Student: The target is a transcription elongation factor GreA/GreB C-terminal domain-containing protein from unclassified bacteria, possibly just one domain of it: MERKFKMVDKSKVKSAFIKVLEKKREKLRKSVEKTREEAIGAPSSRQTWSDTSRYQSSRLADNIGSLLEETERILNNLRTLRLDRVGEVALGSLVKIEDRLNRDVKYYLVVSIGGGESILVNGQEITMMSVVAPLARALMGEKEGEVINLGDNSFQILEIF

The starting binder is a nanobody, numbered sequentially rather than by an antibody scheme: QVQLVESGGGLVQAGGSLRLSCAASGSISSFQTVGWYRQAPGKQRELVAAIEFDDDINYADSVKGRFTLSRDNAKNTVYLQMNSLKPEDTAVYYCNVYDGRRYWGQGTQVTVSS

Predicted starting complex, target first:
Amino acid sequence: MERKFKMVDKSKVKSAFIKVLEKKREKLRKSVEKTREEAIGAPSSRQTWSDTSRYQSSRLADNIGSLLEETERILNNLRTLRLDRVGEVALGSLVKIEDRLNRDVKYYLVVSIGGGESILVNGQEITMMSVVAPLARALMGEKEGEVINLGDNSFQILEIF
Amino acid sequence: QVQLVESGGGLVQAGGSLRLSCAASGSISSFQTVGWYRQAPGKQRELVAAIEFDDDINYADSVKGRFTLSRDNAKNTVYLQMNSLKPEDTAVYYCNVYDGRRYWGQGTQVTVSS
Repeated sequence: MERKFKMVDKSKVKSAFIKVLEKKREKLRKSVEKTREEAIGAPSSRQTWSDTSRYQSSRLADNIGSLLEETERILNNLRTLRLDRVGEVALGSLVKIEDRLNRDVKYYLVVSIGGGESILVNGQEITMMSVVAPLARALMGEKEGEVINLGDNSFQILEIF
Repeated sequence: QVQLVESGGGLVQAGGSLRLSCAASGSISSFQTVGWYRQAPGKQRELVAAIEFDDDINYADSVKGRFTLSRDNAKNTVYLQMNSLKPEDTAVYYCNVYDGRRYWGQGTQVTVSS
């Protein structure tokens, strides 16, 4: 029985991640702008007399700015991510994985950076998995049906899209 | 944490109509997906209708043309208009929101008598 692979599902998955991250980027951009305005402040008042308060606001703005830059890098990598099916787990693979200990089935999109984000497409939850994550390192180059071990657990590649 | 309150379920004769409502505690326009699932006795929970991340509406084949999903962003409420109801639509209907994780309402019973 020949398996049908639907390229449109991977493209929709990529579009969903891009849209979610674009919303995150805009939220972070607004937060950076607001926090930097608070750190600079208006001419002195009782709330702006504290050097500690200004310092803490400046540090928060730098931290949020770093998250914004990271989000932009993830977006740039997603936009250029190739989705070609290659018959083994690789960058751009959408993989269906069974955790054999608890029988949980999860879907991952393998990306260069940006692990941890999740989206829901057509009722299916999908998570970004960075190539540097321990599970991704164990999966890279493996084929459908392969069982891989990671610590005391094992995982089976059920499908590569 | 998102809280969801469903209403509008009940008993109705075949061919009848019901309108389900789900009020969300958060801004409904900011969620990735909002929609409705249902679970009949002894069956798995299944998707009925959802507004997807791209605002496209995904309907289960069994309800296409009979059910209409809509939302009112100002009220943070999503609606499921159910027309031409059949006994096989009998189920507990659950509001669902996704925003990085799933959130479920408590469910509202819909019973369609023949």

How does it sit?

Tutor: All the structures and binding effects here are computed, not measured. The nanobody spans a target helix and a neighboring strand and loop. In CDR1, Gln32 lies against target Val20 and Ile119, and Thr33 against Leu120. In CDR2, Phe53 rests on the helix around Ala16, while Glu52 hydrogen-bonds to the backbone of target Asn122. In CDR3, Tyr98 covers target Ser118 to Leu120 and hydrogen-bonds to Glu125, and Arg102 touches Leu120 and Gly123.

Student: Is S29W/F31L/Y98T an improvement for binding?

Tutor: No, it's a predicted step backward. The pose shifts, with the new tryptophan reaching target Lys24, Leu28, Ser31 and Ile64, while the leucine finds no steady partner. Threonine keeps only target Ser118 from the tyrosine's broad footprint. The new helix contacts may not repay that loss on the strand.

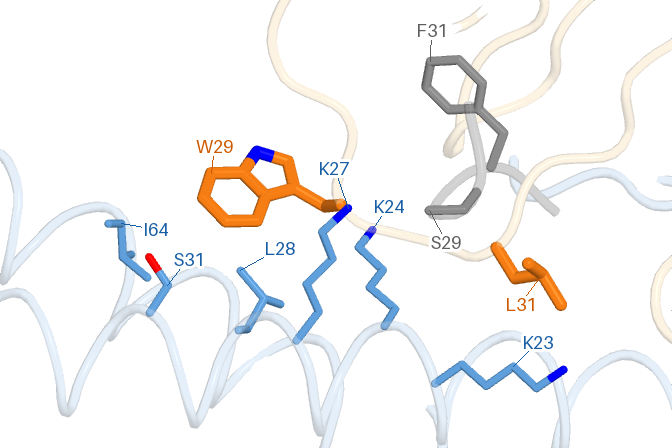
S29W and F31L near target Lys23, Lys24, Leu28 and Ile64, with the old binder overlaid on the new pose, old side chains gray, new ones orange and target residues blue. Each close-up shows one of several predicted models, with close polar atoms joined by dashes; the text goes by what most predictions agree on, which may be fewer bonds.

Student: If D54W/Y98F were adopted, would it be worth keeping?

Tutor: No, predicted binding declines. The tryptophan lies on target Lys12, Ala16 and Lys19, but binder Phe53 slips off Lys12 and Ser15 toward Val20 and Lys23. Phenylalanine at 98 keeps the tyrosine's packing but lacks the hydroxyl that bonded to target Glu125. Either mutation could be responsible.

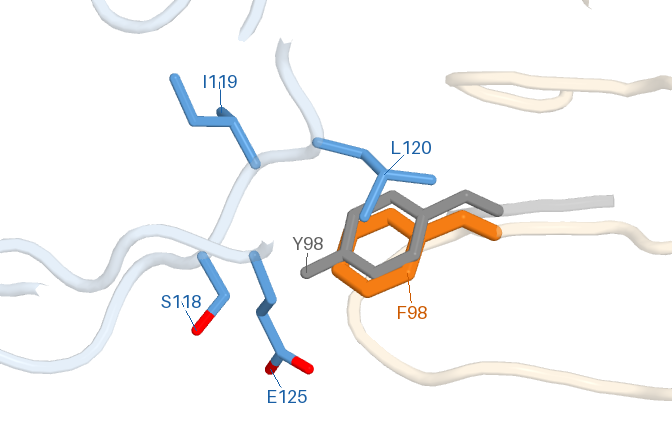
Y98F beside target Ser118, Ile119, Leu120 and Glu125.

Student: Is N58F/Y98M bad news for binding?

Tutor: No, good news: predicted binding rises, and this becomes the parent sequence. In CDR2, Asn58 only grazed target Asn122, whereas phenylalanine covers Asn122 and Gly123. Met98 retreats to target Ile119, while binder Leu47, in the framework, and Glu52 settle onto Leu120. Better coverage of the loop may outweigh the lost tyrosine contacts, though neither mutation is isolated.

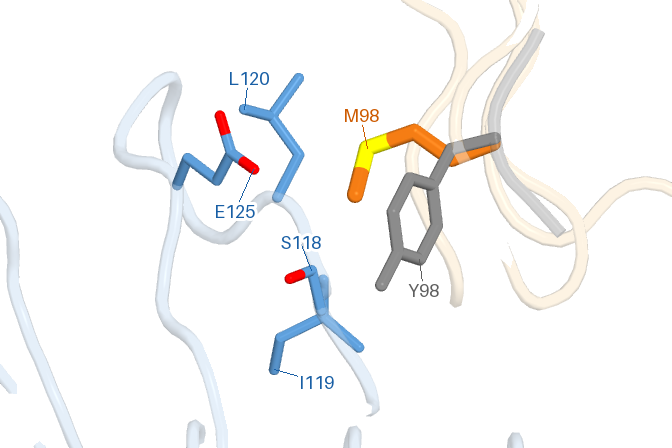
Y98M beside target Ser118 to Leu120 and Glu125, with the old binder overlaid on the new pose.

Student: Does S30E/Q32Y/D56E improve on that parent sequence?

Tutor: Yes, it's a predicted improvement, and all three carry forward. Gln32 was down to touching target Val20; tyrosine adds Ile119 and a hydrogen bond to the Ser118 backbone, linking helix and strand. Position 30 loses a backbone hydrogen bond to target Lys23, and both glutamates merely brush lysines. The tyrosine looks the likeliest contributor, although the added negative charge could also suit this lysine-rich helix.

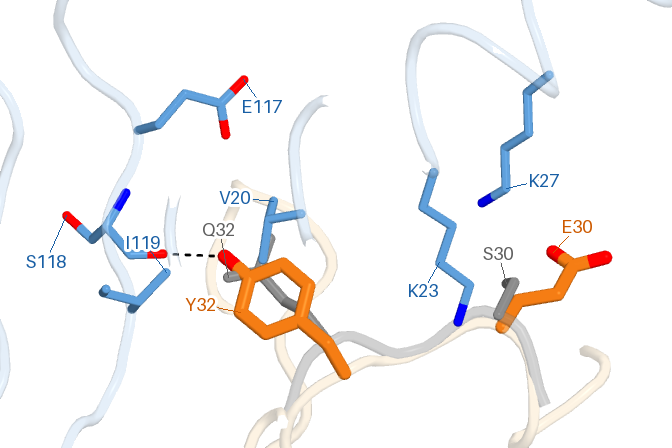
Q32Y and S30E near target Val20, Lys23, Lys27, Ser118 and Ile119.

Student: Would E52L be worth adopting?

Tutor: No, predicted binding declines sharply, with no reliable placement of the binder. Glu52 lay along target Leu120, Val121 and Asn122 and hydrogen-bonded to the backbone of Asn122 and Gly123. Leucine's side chain cannot accept hydrogen bonds, so it probably removes an anchor.

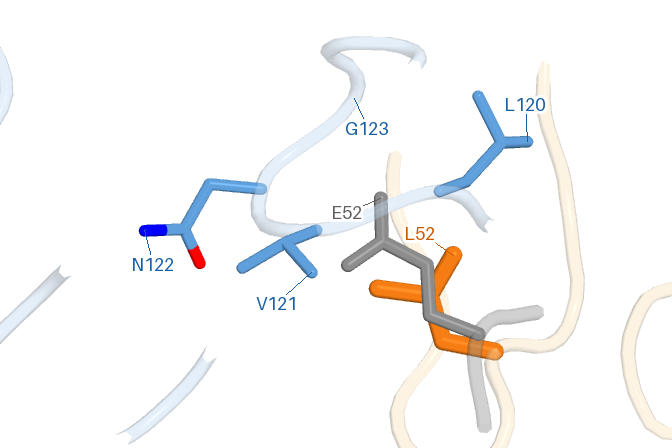
E52L beside target Leu120 to Gly123.

Student: Does F53S spell trouble?

Tutor: Yes, binding is predicted to suffer. The ring rested on target Lys12, Ala16 and Lys19. Serine instead touches Ile119 and hydrogen-bonds to the Leu120 backbone, and binder Asp55 gains a salt bridge to target Lys19. These polar gains apparently can't replace a broad nonpolar face against the helix.

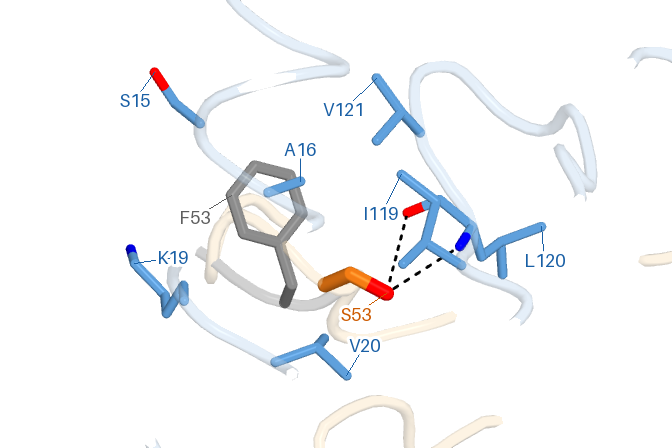
F53S near target Ala16, Lys19, Ile119 and Leu120.

Student: Is E30D/E52W/G100T an improvement?

Tutor: No, it's a large predicted step backward, and the binder's position becomes uncertain. Glu30 and Gly100, in CDR3, were only skimming the target. Replacing Glu52's loop-binding carboxylate with a bulky ring is the main suspect, given E52L.

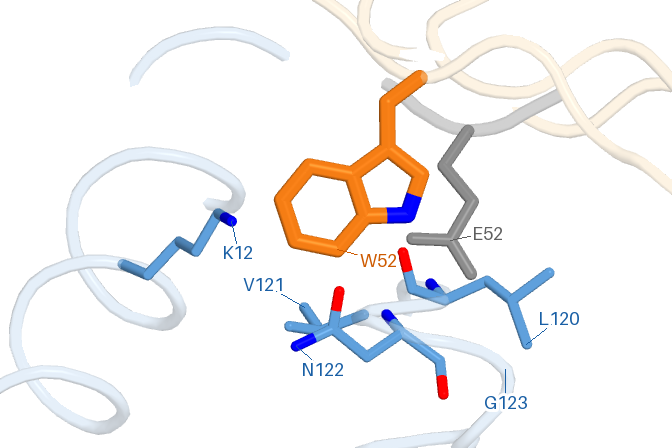
E52W near target Lys12 and Leu120 to Gly123.

Student: Would F31H/D54K/F58M be worth keeping?

Tutor: No, predicted binding falls steeply, again without a trustworthy pose. Phe31 had little contact, but Asp54 formed a salt bridge with target Lys12, and Phe58 covered the loop. Putting lysine opposite lysine while removing that ring could hurt in two places.

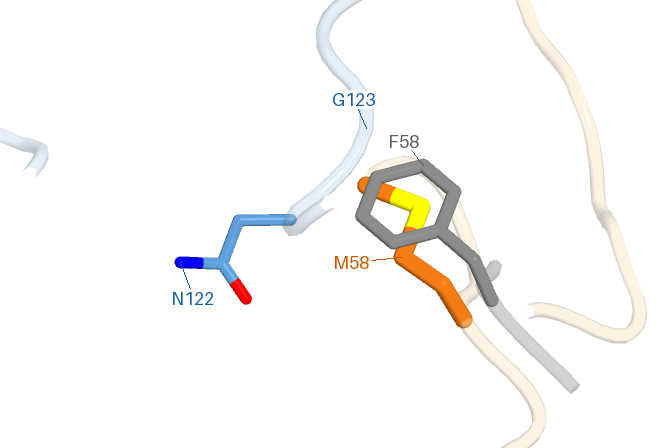
F58M beside target Asn122 and Gly123.

Student: Is E30D/F31W/G100K bad news?

Tutor: Yes, predicted binding suffers. The aspartate and lysine make no steady contact, and tryptophan only grazes target Lys23, as phenylalanine did. Elsewhere, binder Asp54 loses its salt bridge, and Tyr32 switches its hydrogen bond from target Ser118 to Glu117. The cost may be indirect.

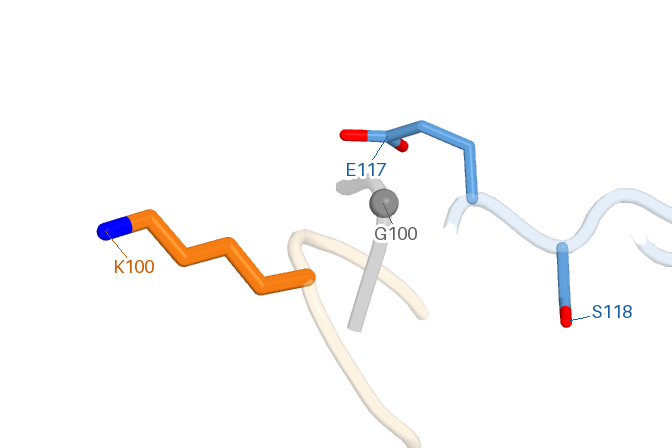
G100K near target Glu117 and Ser118.

Student: Does E52S/F53N/F58W beat the parent sequence?

Tutor: No, it's predicted to be far worse, with no dependable pose. It replaces the glutamate bonded to the target loop, the ring on the helix and the ring over Gly123 all at once, so the damage can't be apportioned.

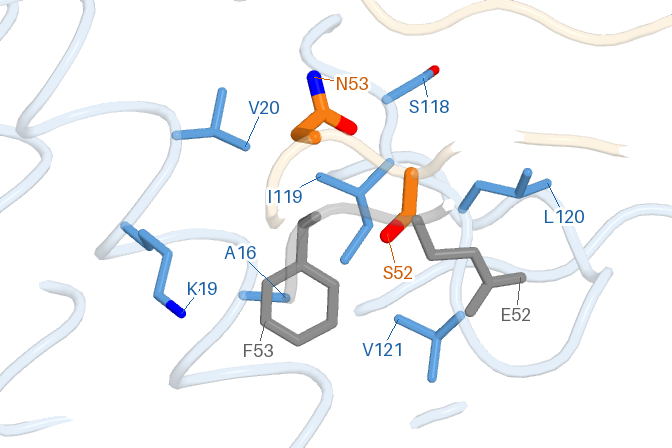
F53N and E52S near target Ala16, Lys19, Leu120 and Val121.

Student: Would G100E be worth adopting?

Tutor: Not especially; predicted binding barely changes, so the parent sequence stays. Glycine skimmed target Gly116 to Ser118, while glutamate forms a salt bridge with Lys27. An exposed ion pair often gains little over each charge's interactions with water, which may apply here.

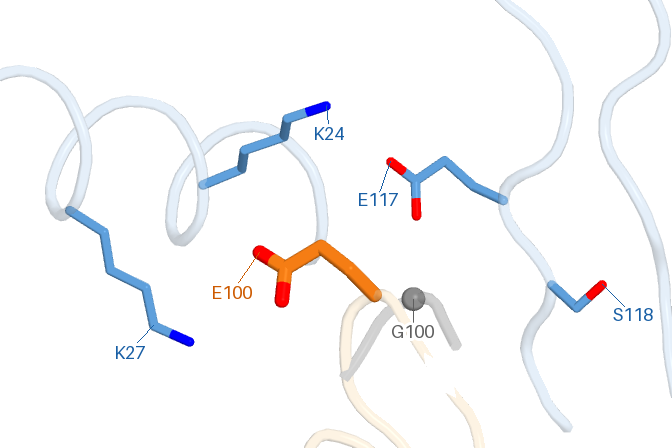
G100E near target Lys24, Lys27, Glu117 and Ser118.

Student: Is A50S/F53G/F58M bad for binding?

Tutor: Yes, it's predicted to weaken. Serine at 50 in CDR2 only brushes target Leu120, as alanine did. Glycine gives up Phe53's hold on the helix, and methionine keeps target Asn122 but loses Gly123. Binder Tyr32 gains contact with target Ala16 and Lys19, and Glu56 takes over the Lys12 salt bridge, but that seemingly doesn't make up for the missing rings.

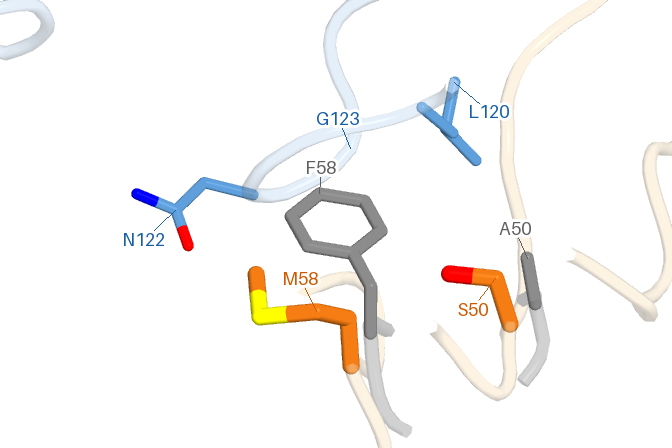
F58M and A50S near target Leu120, Asn122 and Gly123.

Student: Is Y32L an improvement?

Tutor: Yes, a predicted improvement, and it becomes the parent sequence. Leucine gives up the hydrogen bond to target Ser118, keeps Val20 and Ile119, and adds Lys19 and Lys23. Binder Phe53 regains target Ser15, and Asp99 pairs with Lys27. A compact, branched side chain probably fits better among these nonpolar residues and the lysines' hydrocarbon stems.

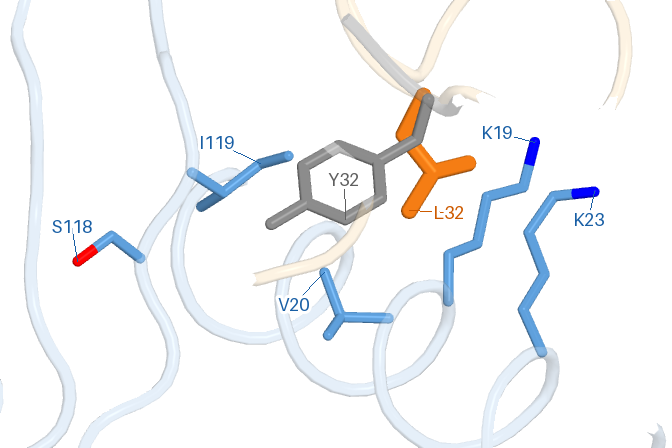
Y32L among target Lys19, Val20, Lys23, Ser118 and Ile119.

Student: Would D54E be worth keeping?

Tutor: No, predicted binding declines. Aspartate formed a salt bridge with target Lys12, but glutamate makes no steady contact, and binder Asp99's bridge to Lys27 also disappears. The charge is unchanged, so the extra length presumably misplaces it.

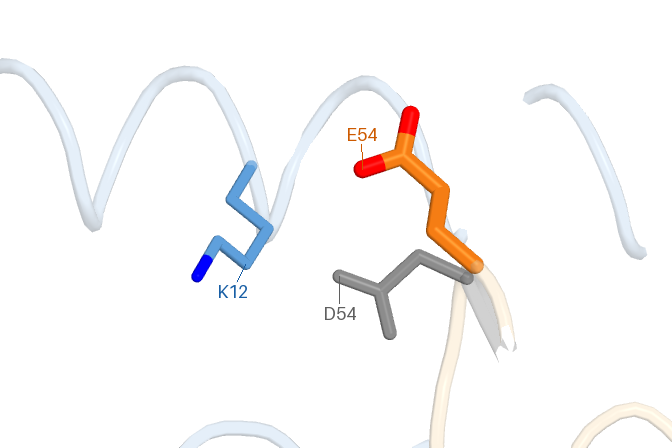
D54E beside target Lys12.

Student: Is L32Y/E52G/R102K bad news?

Tutor: Yes, predicted binding suffers badly. Tyrosine keeps only target Val20 from leucine's contacts, and glycine loses all of Glu52's hold on the strand and loop. Lysine preserves Arg102's salt bridge to target Glu125, which points toward the other two mutations.

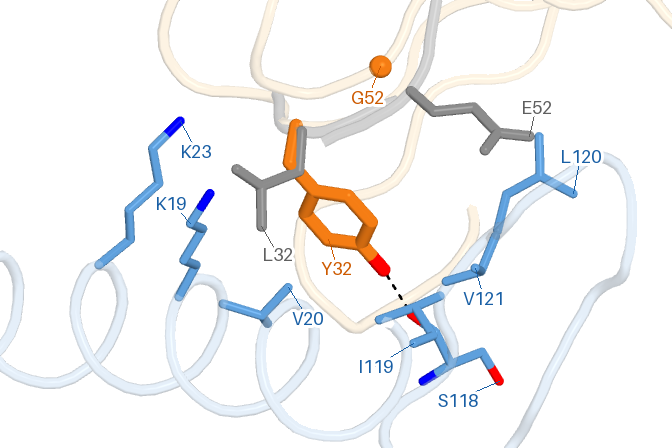
L32Y and E52G near target Val20, Lys23, Ile119, Leu120 and Val121.

Student: Does E52D improve on the parent sequence?

Tutor: No, it's a predicted step backward, though milder than with leucine. Aspartate still touches target Val121 and bonds to the Asn122 backbone, and it gains a salt bridge with Lys12. But it loses the Leu120 contact and the Gly123 hydrogen bond, suggesting that reach matters as well as the carboxylate.

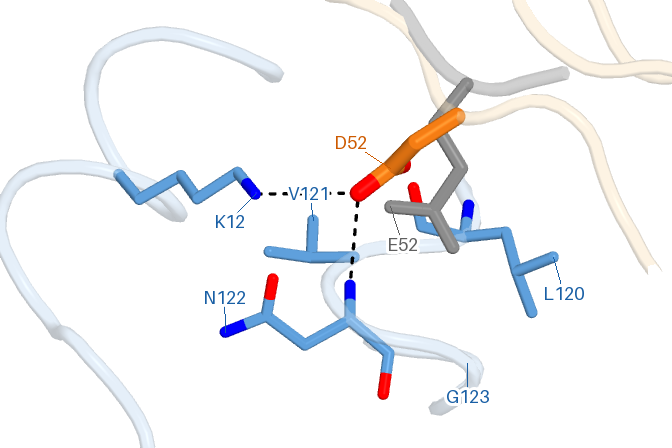
E52D near target Lys12 and Leu120 to Gly123.

Student: If L32F/M98Y/G100F were adopted, would it be worth keeping?

Tutor: No, predicted binding declines. Phe32 touches the same residues as leucine, and Tyr98 adds hydrogen bonds to target Glu117 and Ser118. Phe100 lies on the helix from Val20 to Lys27, but glycine's backbone hydrogen bond to target Ser118 is gone. That loss might matter, though the contacts don't clearly explain the result.

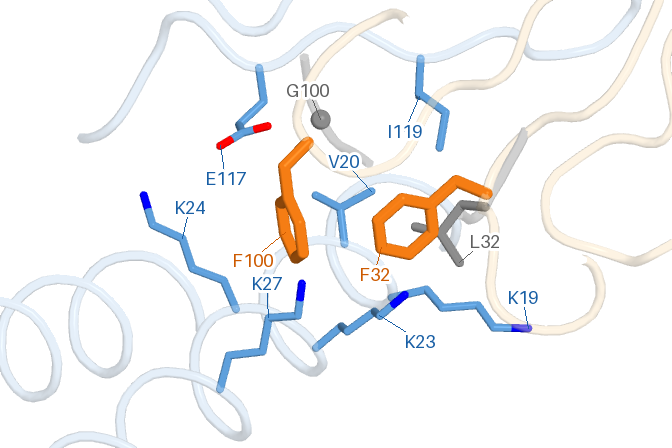
L32F and G100F near target Lys19, Val20, Lys23, Lys24, Lys27 and Ile119.

Student: Is R102K bad news?

Tutor: No, it's neutral news in the predictions, and the parent sequence stays. Lysine keeps arginine's salt bridge with target Glu125 and also packs against it, so either positive side chain seems to serve.

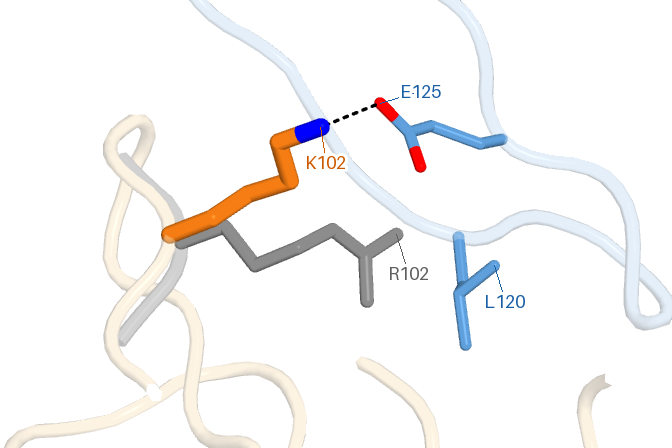
R102K near target Leu120 and Glu125.

Student: Which design is best overall?

Tutor: The one carrying S30E/Q32L/D56E/N58F/Y98M. It has a confidently modelled interface and is predicted to bind far better than the start: QVQLVESGGGLVQAGGSLRLSCAASGSISEFLTVGWYRQAPGKQRELVAAIEFDDEIFYADSVKGRFTLSRDNAKNTVYLQMNSLKPEDTAVYYCNVMDGRRYWGQGTQVTVSS

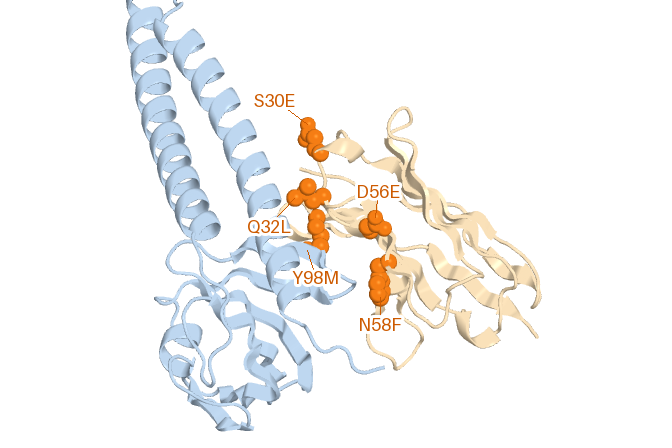
The final complex, with the target pale blue, the binder pale orange and side chains that differ from the start as orange spheres.

Student: So what does this target want from a binder?

Tutor: The predictions favor nonpolar coverage of its helix and strand, with a precisely placed polar anchor on the loop. That anchor is binder Glu52, long enough to bond to the backbone of both target Asn122 and Gly123. Leucine at 32 suits the patch around target Val20 and Ile119, and phenylalanine at 53 suits the helix around Ala16. Binder Phe58 covers the loop and Met98 the strand, though their benefit is only seen together, while Thr33 and Leu47 rest on target Leu120.

Around that core, the predictions favor aspartate at 54 for target Lys12 and accept arginine or lysine at 102 for Glu125. Binder Asp99 pairs with target Lys27, and Gly100 bonds backbone to backbone with Ser118. Avoid replacing Glu52, shrinking Phe53 or lengthening Asp54, and don't assume that an extra salt bridge or a larger ring will raise predicted binding.